# An antibody Fv against a DUF3303 protein

The target was a DUF3303 domain-containing protein from a Marinimicrobia bacterium. Its site spanned helices, strands and the loops between them, and was rich in acidic side chains.

Target sequence: MLFHITHTHSYQTCHGHDEAKKAKMVQAMESVDELGIKLIGMYVDPPGHKFYILMEADTMEQIVGFFDPLLELGDADVHPVMDFQAALAVLKKH

Starting antibody Fv: VH: QVQLQQSGPRLVRPSQTLSLTCAISGDSVTRRAYAWSWIRQSPSRGLEWLGRTFYIIRWHNDYAVSVKSRITVNPDTSRNQFTLQLNSVTPEDTALYYCARLKLSYSEFDIWGQGTLVTVSS VL: QSALTQPASVSGSPGQSITISCTGTSSDARWYDYLSWYQQHPDKAPKVLLYEANKRPSGVSSRFSGSKSGNTASLTISGLQAEDQADYHCSSRTSSNTFVFGGGTKLTVL

In silico complex, binder last:
């Protein structure tokens, strides 16, 4: 199952810890494999302080387990998505 | 060094339940990166994945459609092992049974048990 | 019936290169991102050779390589050796989080 995530800077975080937050995010990205998550792509918007992330996992619990320790860094907006060609194939089976 | 050691009876009568155990050394059955799987092999069907169990926040199970009504894969955290139960067996369930560790992120069966030949005699 | 199709057998002489195909029927464009190859000698458990179609685990010879195109993945064995005589299986994940294996390919080294 594919998940599109937008990770946005938390309104609850202290601005004086931006470097620590970046390091924690980098450390978290190094651990995706330990949760059985496949990282397909990660893109950053440096002016907007946003990450655009595409992940694949077998369960929602893997996604929850990944982002739970990151709650102090910001909010994760998580959407299950489909590959476009796969979605076309499903629609043809109607 | 991770190893999977299988045990269980090698002869099962038709209509009974096939039960096999896979003991894990060098890893934990609750390790979030992995699923714990059963795969069987026969001359007529080749390798056939049967099902898995894995722990992420809760226990998850997935089963092959062909056996979904008859199969259970259970973890045992106190003994660091997992089991296969296959109900209502027939001679067509005669096969070489493997347990295997699946790396979830790569969908790769990276560690295999030694195999157990189970005969279902009619 | 398997959703992954392999040739039943292939053969080659020592020093040659051979290729074993694995063809899927899935409409999921990312099917091959989960493809693995396994080598199985007689009376032995399978051993992973490749994951993600073309990546080698530590300790696997660089003589084993993988590729994919469309619905077909290929395992190539270069510099064929007598110990390469074995069965070879491909495997992938389905869209419903189940797993499938190809029918297997028996490699004979002449």
């Amino acid at each position: 199952m594919l998940f599109h995530i937008t990770h946005t800077h938390s309104y609850q975080t202290c601005h004086g810890h931006d470097e620590a937050k970046k390091a924690k995010m980098v450390q978290a990205m190094e651990s995706v494999d330990e949760l059985g998550i496949k990282l397909i792509g990660m893109y950053v918007d440096p002016p907007g302080h946003k990450f655009y992330i595409l992940m694949e996992a077998d369960t929602m619990e893997q996604i929850v387990g990944f982002f739970d320790p990151l709650l102090e860094l910001g909010d994760a907006d998580v959407h299950p998505v489909m590959d476009f060609q796969a979605a076309l194939a499903v629609l043809k089976k109607h | 060094q991770v190893q999977l050691q299988q045990s269980g009876p090698r002869l099962v009568r038709p209509s009974q339940t096939l039960s096999l155990t896979c003991a894990i050394s060098g890893d934990s059955v609750t390790r979030r990166a992995y699923a714990w799987s059963w795969i069987r092999q026969s001359p007529s069907r080749g390798l056939e994945w049967l099902g898995r169990t894995f722990y992420i926040i809760r226990w998850h199970n997935d089963y092959a459609v062909s056996v979904k009504s008859r199969i259970t894969v259970n973890p045992d955290t106190s003994r660091n092992q997992f089991t296969l139960q296959l109900n209502s067996v027939t001679p067509e369930d005669t096969a070489l049974y493997y347990c295997a560790r699946l790396k979830l992120s790569y969908s790769e069966f990276d560690i295999w048990g030694q195999g157990t030949l189970v005969t279902v005699s009619s | 019936q398997s959703a992954l199709t392999q040739p039943a057998s292939v053969s080659g002489s020592p020093g040659q290169s051979i290729t074993i195909s694995c063809t899927g029927t899935s409409s999921d464009a990312r099917w091959y991102d989960y493809l693995s190859w396994y080598q199985q000698h007689p009376d032995k458990a399978p051993k992973v050779l490749l994951y993600e179609a073309n990546k080698r685990p530590s300790g696997v010879s660089s003589r084993f390589s993988g590729s994919k195109s469309g619905n077909t993945a290929s395992l190539t064995i270069s510099g064929l050796q007598a110990e390469d005589q074995a069965d070879y299986h491909c495997s992938s994940r389905t869209s419903s989080n189940t797993f499938v294996f190809g029918g297997g390919t028996k490699l004979t080294v002449l």

Every structure and every effect on binding came from a predictive model, and none was measured. Residues were numbered sequentially along each chain.

At the start, the second heavy-chain loop, CDR-H2, lay along target Asp58 to Val64, while CDR-H1 and CDR-H3 met target Asp33 to Gly36. The light chain reached target Lys38, Glu56 and Asp58. Each round compared a variant with the parent sequence, the best design up to that point.

## Round 1: heavy Y106R / light R93K

Heavy Y106R in CDR-H3 and light R93K in CDR-L3 were together predicted to stabilize the complex. Heavy Tyr106 had only grazed target Asp33, and arginine found no lasting partner. Light Arg93 had formed salt bridges with target Glu56 and Asp58, and lysine kept only the latter. These contacts did not explain the gain, and neither replacement could be credited alone. Both were carried forward.

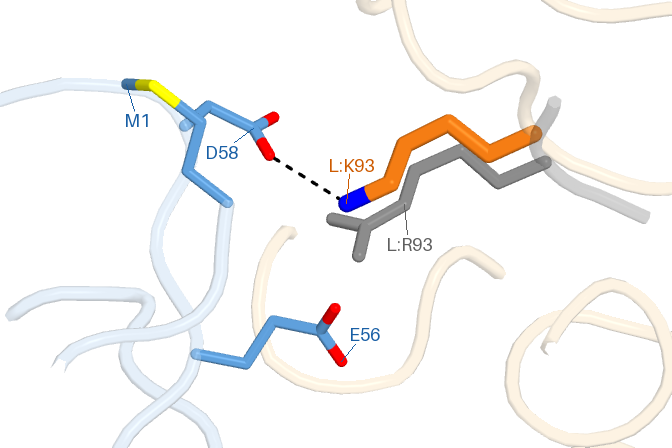
Light R93K near target Glu56 and Asp58, with the old side chain gray, the new one orange and target residues blue. In every panel, a dashed line is a polar contact in that particular model; a bond that most other predictions lack is treated as absent in the text.

## Round 2: light D33N

Light D33N, in CDR-L1, left predicted affinity about level. Aspartate and asparagine both merely brushed target Lys38, suggesting that this charge contributed little. The aspartate stayed.

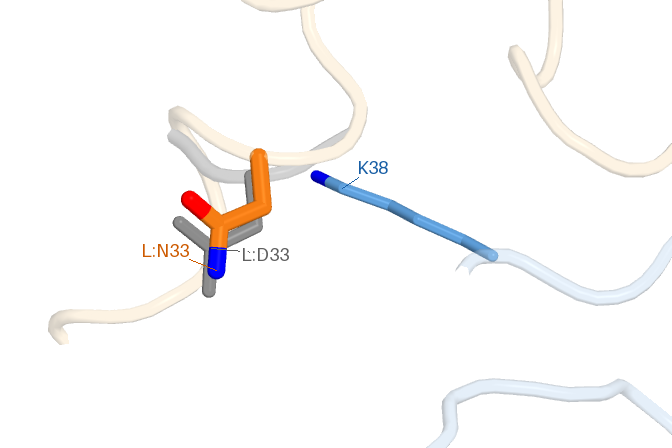
Light D33N beside target Lys38.

## Round 3: heavy L104P/S105I

The calculation disfavored heavy L104P/S105I, and this CDR-H3 pair was dropped. Both original residues had rested against target Gly36, and heavy Ser105 had hydrogen-bonded to target Asp33. The variant could not be placed reliably, so backbone strain from proline or crowding by isoleucine remained conjecture.

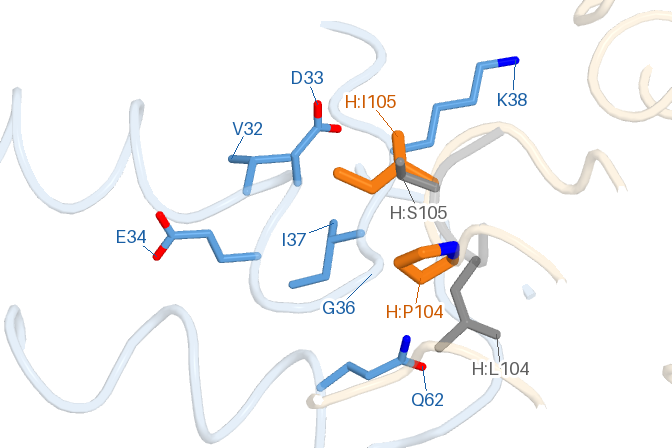
Heavy L104P/S105I laid onto the parent's pose, near target Asp33 and Gly36.

## Round 4: heavy R52L/R58N

With heavy R52L/R58N, predicted affinity decreased sharply. In the parent sequence, which was retained, heavy Arg52 paired with target Asp58 and heavy Arg58 with target Glu61. Removing both positive charges from CDR-H2 probably cost those salt bridges, although the variant's position was uncertain.

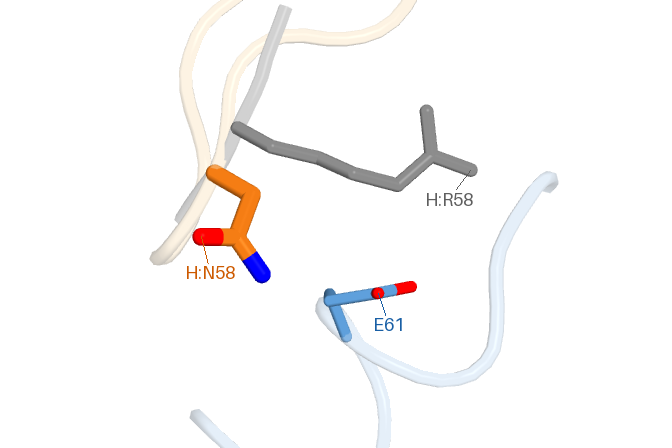
Heavy R58N beside target Glu61.

## Round 5: light Y34A

Light Y34A was predicted to bind about as well as the parent sequence and was not adopted. This CDR-L1 tyrosine had leaned on target Glu56 and hydrogen-bonded to it, whereas alanine made no consistent contact. A hydrogen bond could evidently appear in a model yet add little.

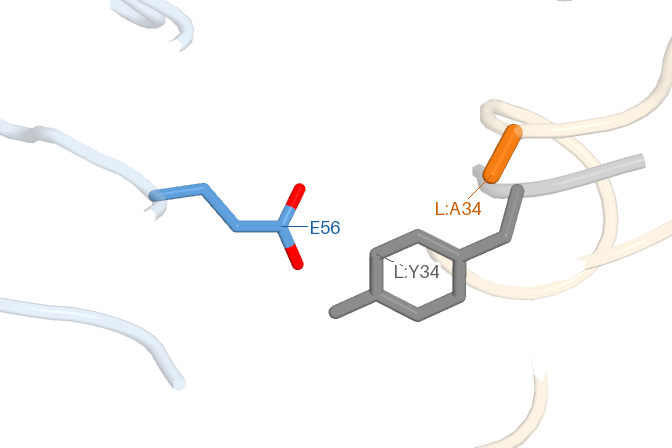
Light Y34A beside target Glu56.

## Round 6: light K93Y

Light K93Y was predicted to destabilize the complex greatly, so lysine remained. It had formed a salt bridge with target Asp58, which a bulky, neutral tyrosine could not reproduce. That was a plausible cause, but no dependable binding geometry emerged to confirm it.

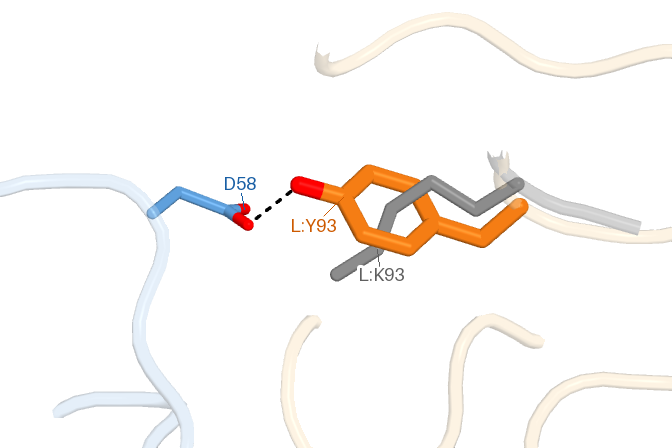
Light K93Y beside target Asp58.

## Round 7: heavy S105F / light A29S

Heavy S105F with light A29S was strongly disfavored and set aside. Heavy Ser105 had nestled against target Asp33 and Gly36, while light Ala29 in CDR-L1 had skimmed target Asp83, Gln85 and Ala86. A phenyl ring may have been too large for the serine's space, but the model gave no trustworthy arrangement, and the two effects could not be separated.

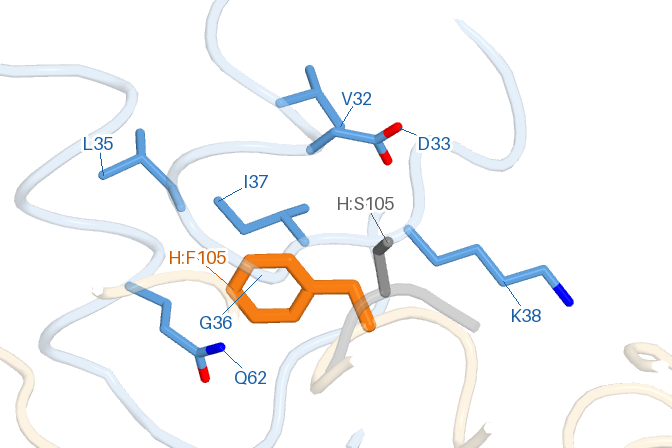
Heavy S105F laid onto the parent's pose, near target Asp33, Gly36 and Ile37.

## Round 8: heavy I57T

Predicted affinity increased with heavy I57T in CDR-H2. Isoleucine had lain against target Glu61 and Val64. Threonine gave up the valine contact but hydrogen-bonded to Glu61 through both backbone and side chain, and heavy Arg58 and His60 gained hydrogen bonds to it too. A small hydroxyl-bearing residue seemed to suit this carboxylate better than a hydrocarbon did. Threonine entered the parent sequence.

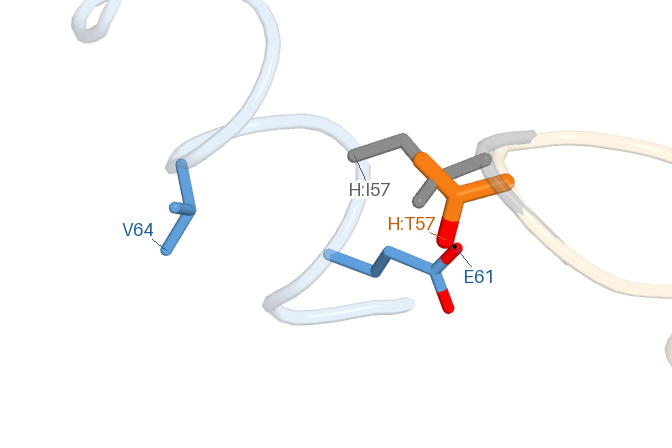
Heavy I57T with target Glu61 and Val64.

## Round 9: heavy R32K/S105V

Heavy R32K/S105V was predicted to bind far worse and was discarded. In CDR-H1, lysine touched target Leu35 as arginine had. Valine kept serine's contact with target Asp33 and also reached target Lys38, but heavy Lys103 lost its salt bridge to Asp33, and light-chain packing against target Lys38 and Gln85 slipped. The branched valine may have displaced its neighbors, though it was not tested alone.

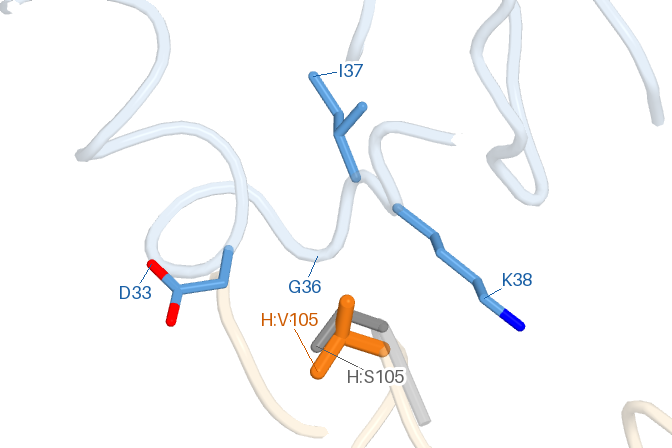
Heavy S105V among target Asp33, Gly36, Ile37 and Lys38.

## Round 10: heavy I56L

The calculation strongly disfavored heavy I56L in CDR-H2, and isoleucine stayed. Leucine preserved the packing against target Glu61 and Gln62 and added target Thr59, while heavy Ser105 gained a hydrogen bond to target Asp33. However, heavy Arg58 lost its backbone hydrogen bond to target Glu61. Altered branching perhaps shifted the loop, but the contacts hardly explained so large a penalty.

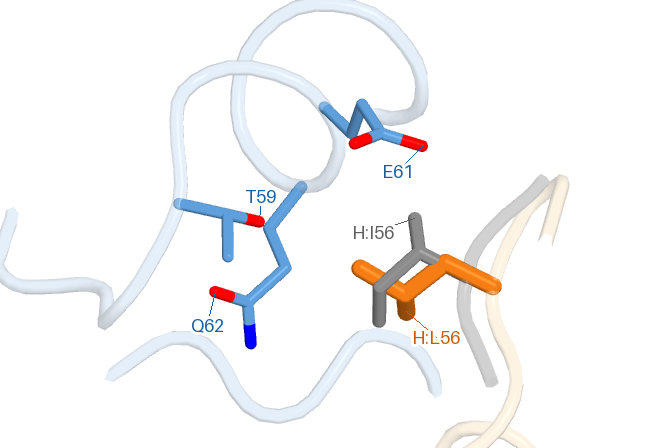
Heavy I56L with target Thr59, Glu61 and Gln62.

## Round 11: heavy E108H

Heavy E108H, in CDR-H3, was predicted to bind better and was carried forward. Neither residue made steady contact with the target. Nearby, heavy Arg106 took over from heavy Lys103 as the salt-bridge partner of target Asp33, and heavy Ser105 settled against target Gly36 and Ile37. The benefit appeared indirect: removing a negative charge may have rearranged the loop or eased repulsion from the acidic site.

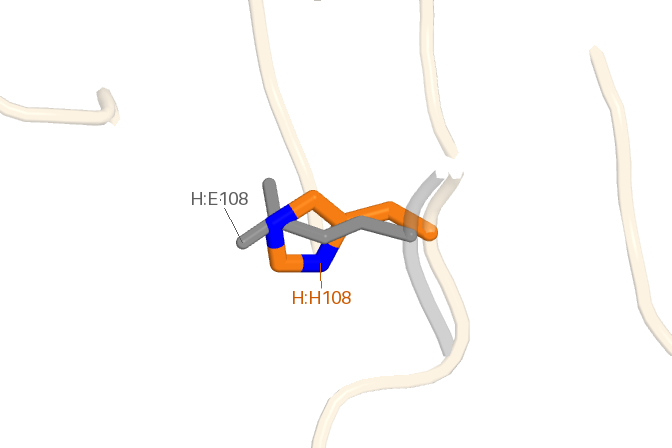
Heavy E108H, with no target residue close enough to be drawn.

## Round 12: heavy S105A

Heavy S105A made little difference to predicted affinity, and serine was kept. Alanine lost the hydrogen bond to target Asp33 but still fitted against target Asp33, Gly36 and Ile37. Small size apparently mattered more than the hydroxyl.

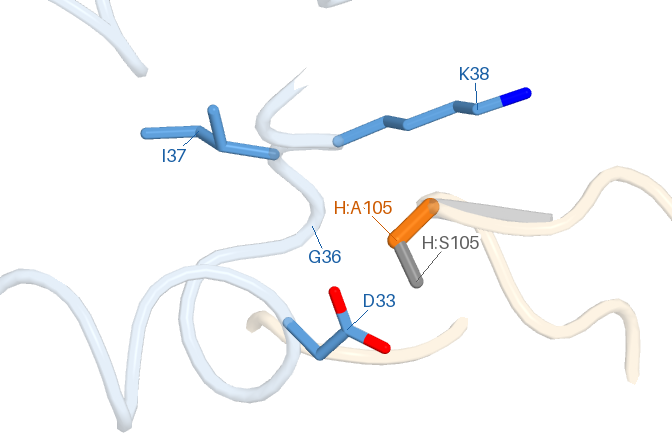
Heavy S105A with target Asp33, Gly36 and Ile37.

## Round 13: heavy S105P

Heavy S105P was predicted to destabilize the complex and went no further. Proline left target Asp33 and Gly36 for target Lys38, Glu56 and Ala57, and heavy Arg106 switched from target Asp33 to Glu56. Hydrogen bonds from heavy Ala33 and light Asn97 to the target backbone also vanished. Proline's rigid ring probably reshaped CDR-H3, disturbing both chains' fit.

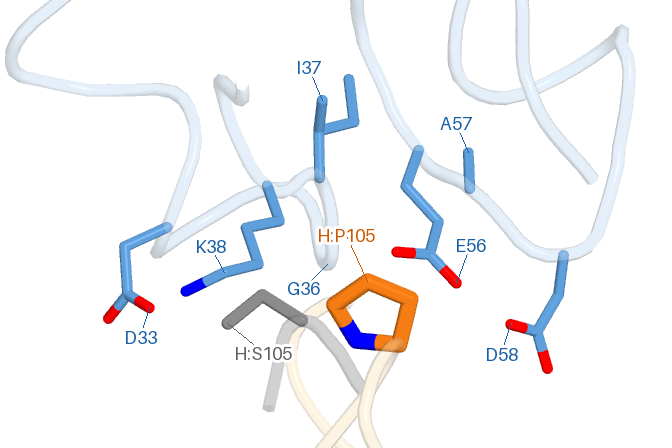
Heavy S105P near target Ile37, Lys38, Glu56 and Ala57.

## Round 14: heavy R31Y/R32M

Predicted affinity decreased steeply with heavy R31Y/R32M in CDR-H1, so both arginines stayed. Methionine maintained the contact with target Leu35, but tyrosine offered nothing in place of heavy Arg31's salt bridge to target Glu34. Heavy Thr57 and His60 also lost their hydrogen bonds to target Glu61. Reduced positive charge was a likely contributor, with each replacement's share unknown.

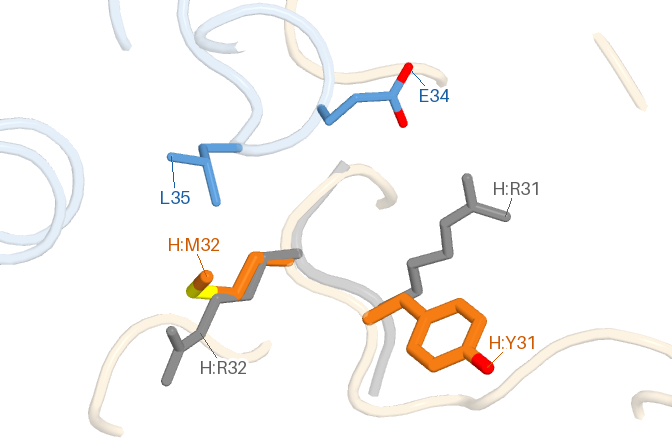
Heavy R31Y/R32M beside target Glu34 and Leu35.

## Round 15: heavy A33N

Heavy A33N was predicted to bind much worse and was not kept. Alanine had sat against target Glu34, joined by a backbone-to-backbone hydrogen bond. Asparagine instead bonded to the backbone of target Asp33 and touched target Gly36, while heavy Arg31 lost its bridge to Glu34. The larger side chain seemed to push CDR-H1 out of register.

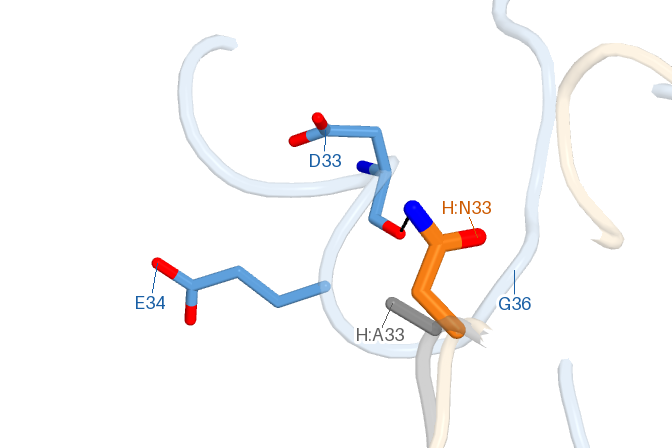
Heavy A33N with target Asp33, Glu34 and Gly36.

## Round 16: heavy R52S / light R30E

Together, heavy R52S and light R30E were predicted to destabilize the complex severely, and both were dropped. The arginines had bridged to target Asp58 and Glu56, respectively, with light Arg30 also touching target Asp83. The variant's placement was unresolved, but losing both bridges and putting a glutamate among acids would plausibly have been costly.

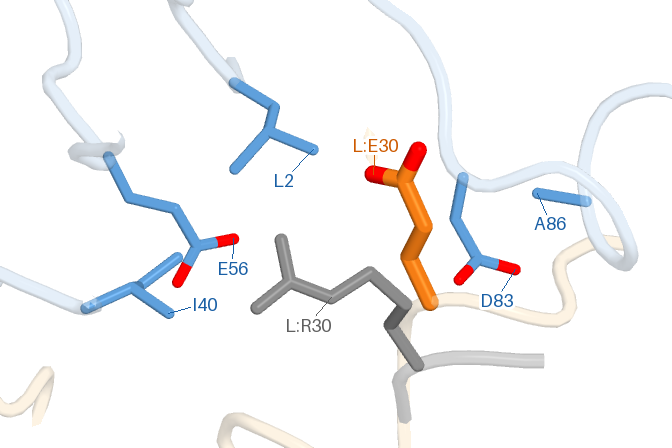
Light R30E near target Leu2, Glu56 and Asp83.

## Round 17: heavy H60Y

The calculation was roughly indifferent to heavy H60Y in CDR-H2, and histidine remained. Like histidine, tyrosine rested on target Thr59 and hydrogen-bonded to target Glu61. Heavy Thr57 and Arg58 lost polar contacts with that glutamate, so the contacts did not fully explain the even result.

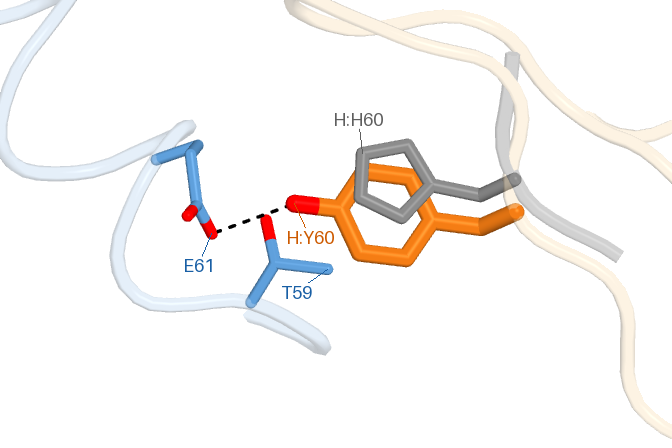
Heavy H60Y with target Thr59 and Glu61.

## Round 18: light A29N

With light A29N, predicted affinity was essentially unchanged, and alanine stayed. Asparagine gave up alanine's contact with target Gln85, and light Asp28 came near the similarly charged target Asp83. This edge of the interface appeared tolerant of both changes.

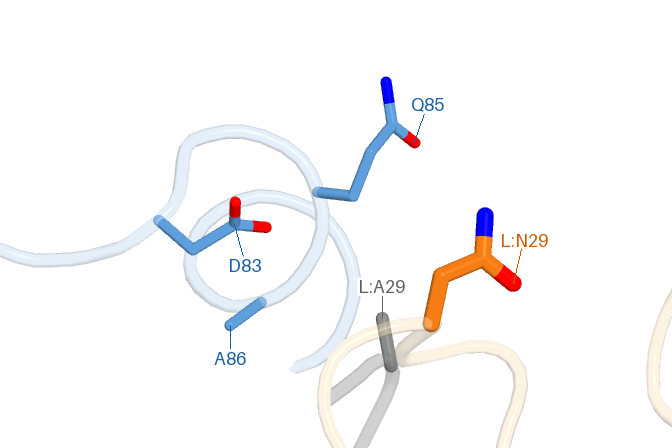
Light A29N near target Asp83, Gln85 and Ala86.

## Heavy I57T/Y106R/E108H with light R93K

The best design overall carried these four replacements and was predicted to bind far better than the start, with moderate confidence in its modelled interface.

Final sequence: VH: QVQLQQSGPRLVRPSQTLSLTCAISGDSVTRRAYAWSWIRQSPSRGLEWLGRTFYITRWHNDYAVSVKSRITVNPDTSRNQFTLQLNSVTPEDTALYYCARLKLSRSHFDIWGQGTLVTVSS VL: QSALTQPASVSGSPGQSITISCTGTSSDARWYDYLSWYQQHPDKAPKVLLYEANKRPSGVSSRFSGSKSGNTASLTISGLQAEDQADYHCSSKTSSNTFVFGGGTKLTVL

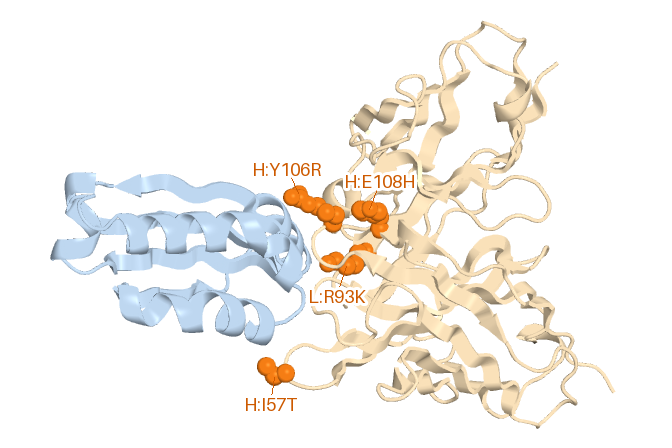
The whole final complex, with the target pale blue, the binder pale orange and side chains that differ from the start as orange spheres.

## What this target wanted from a binder

The predictions favored positive side chains facing the target's acids: heavy Arg52 and light Lys93 at target Asp58, heavy Arg58 at target Glu61, light Arg30 at target Glu56, heavy Arg31 at target Glu34, and heavy Arg106 at target Asp33. Most of that evidence came from paired replacements, so it supported the pattern more firmly than any single bridge. Single replacements favored polar threonine at heavy 57, beside target Glu61, and histidine over glutamate at heavy 108.

Where the fit was close, the calculation preferred alanine at heavy 33, isoleucine at heavy 56, and serine or alanine at heavy 105. It tolerated the single replacements tried at heavy 60 and light 29, 33 and 34. The changes to avoid, by these predictions, were removing the positive partners of the target's acids, putting asparagine at heavy 33 or leucine at heavy 56, and placing proline or, probably, a bulky side chain at heavy 105.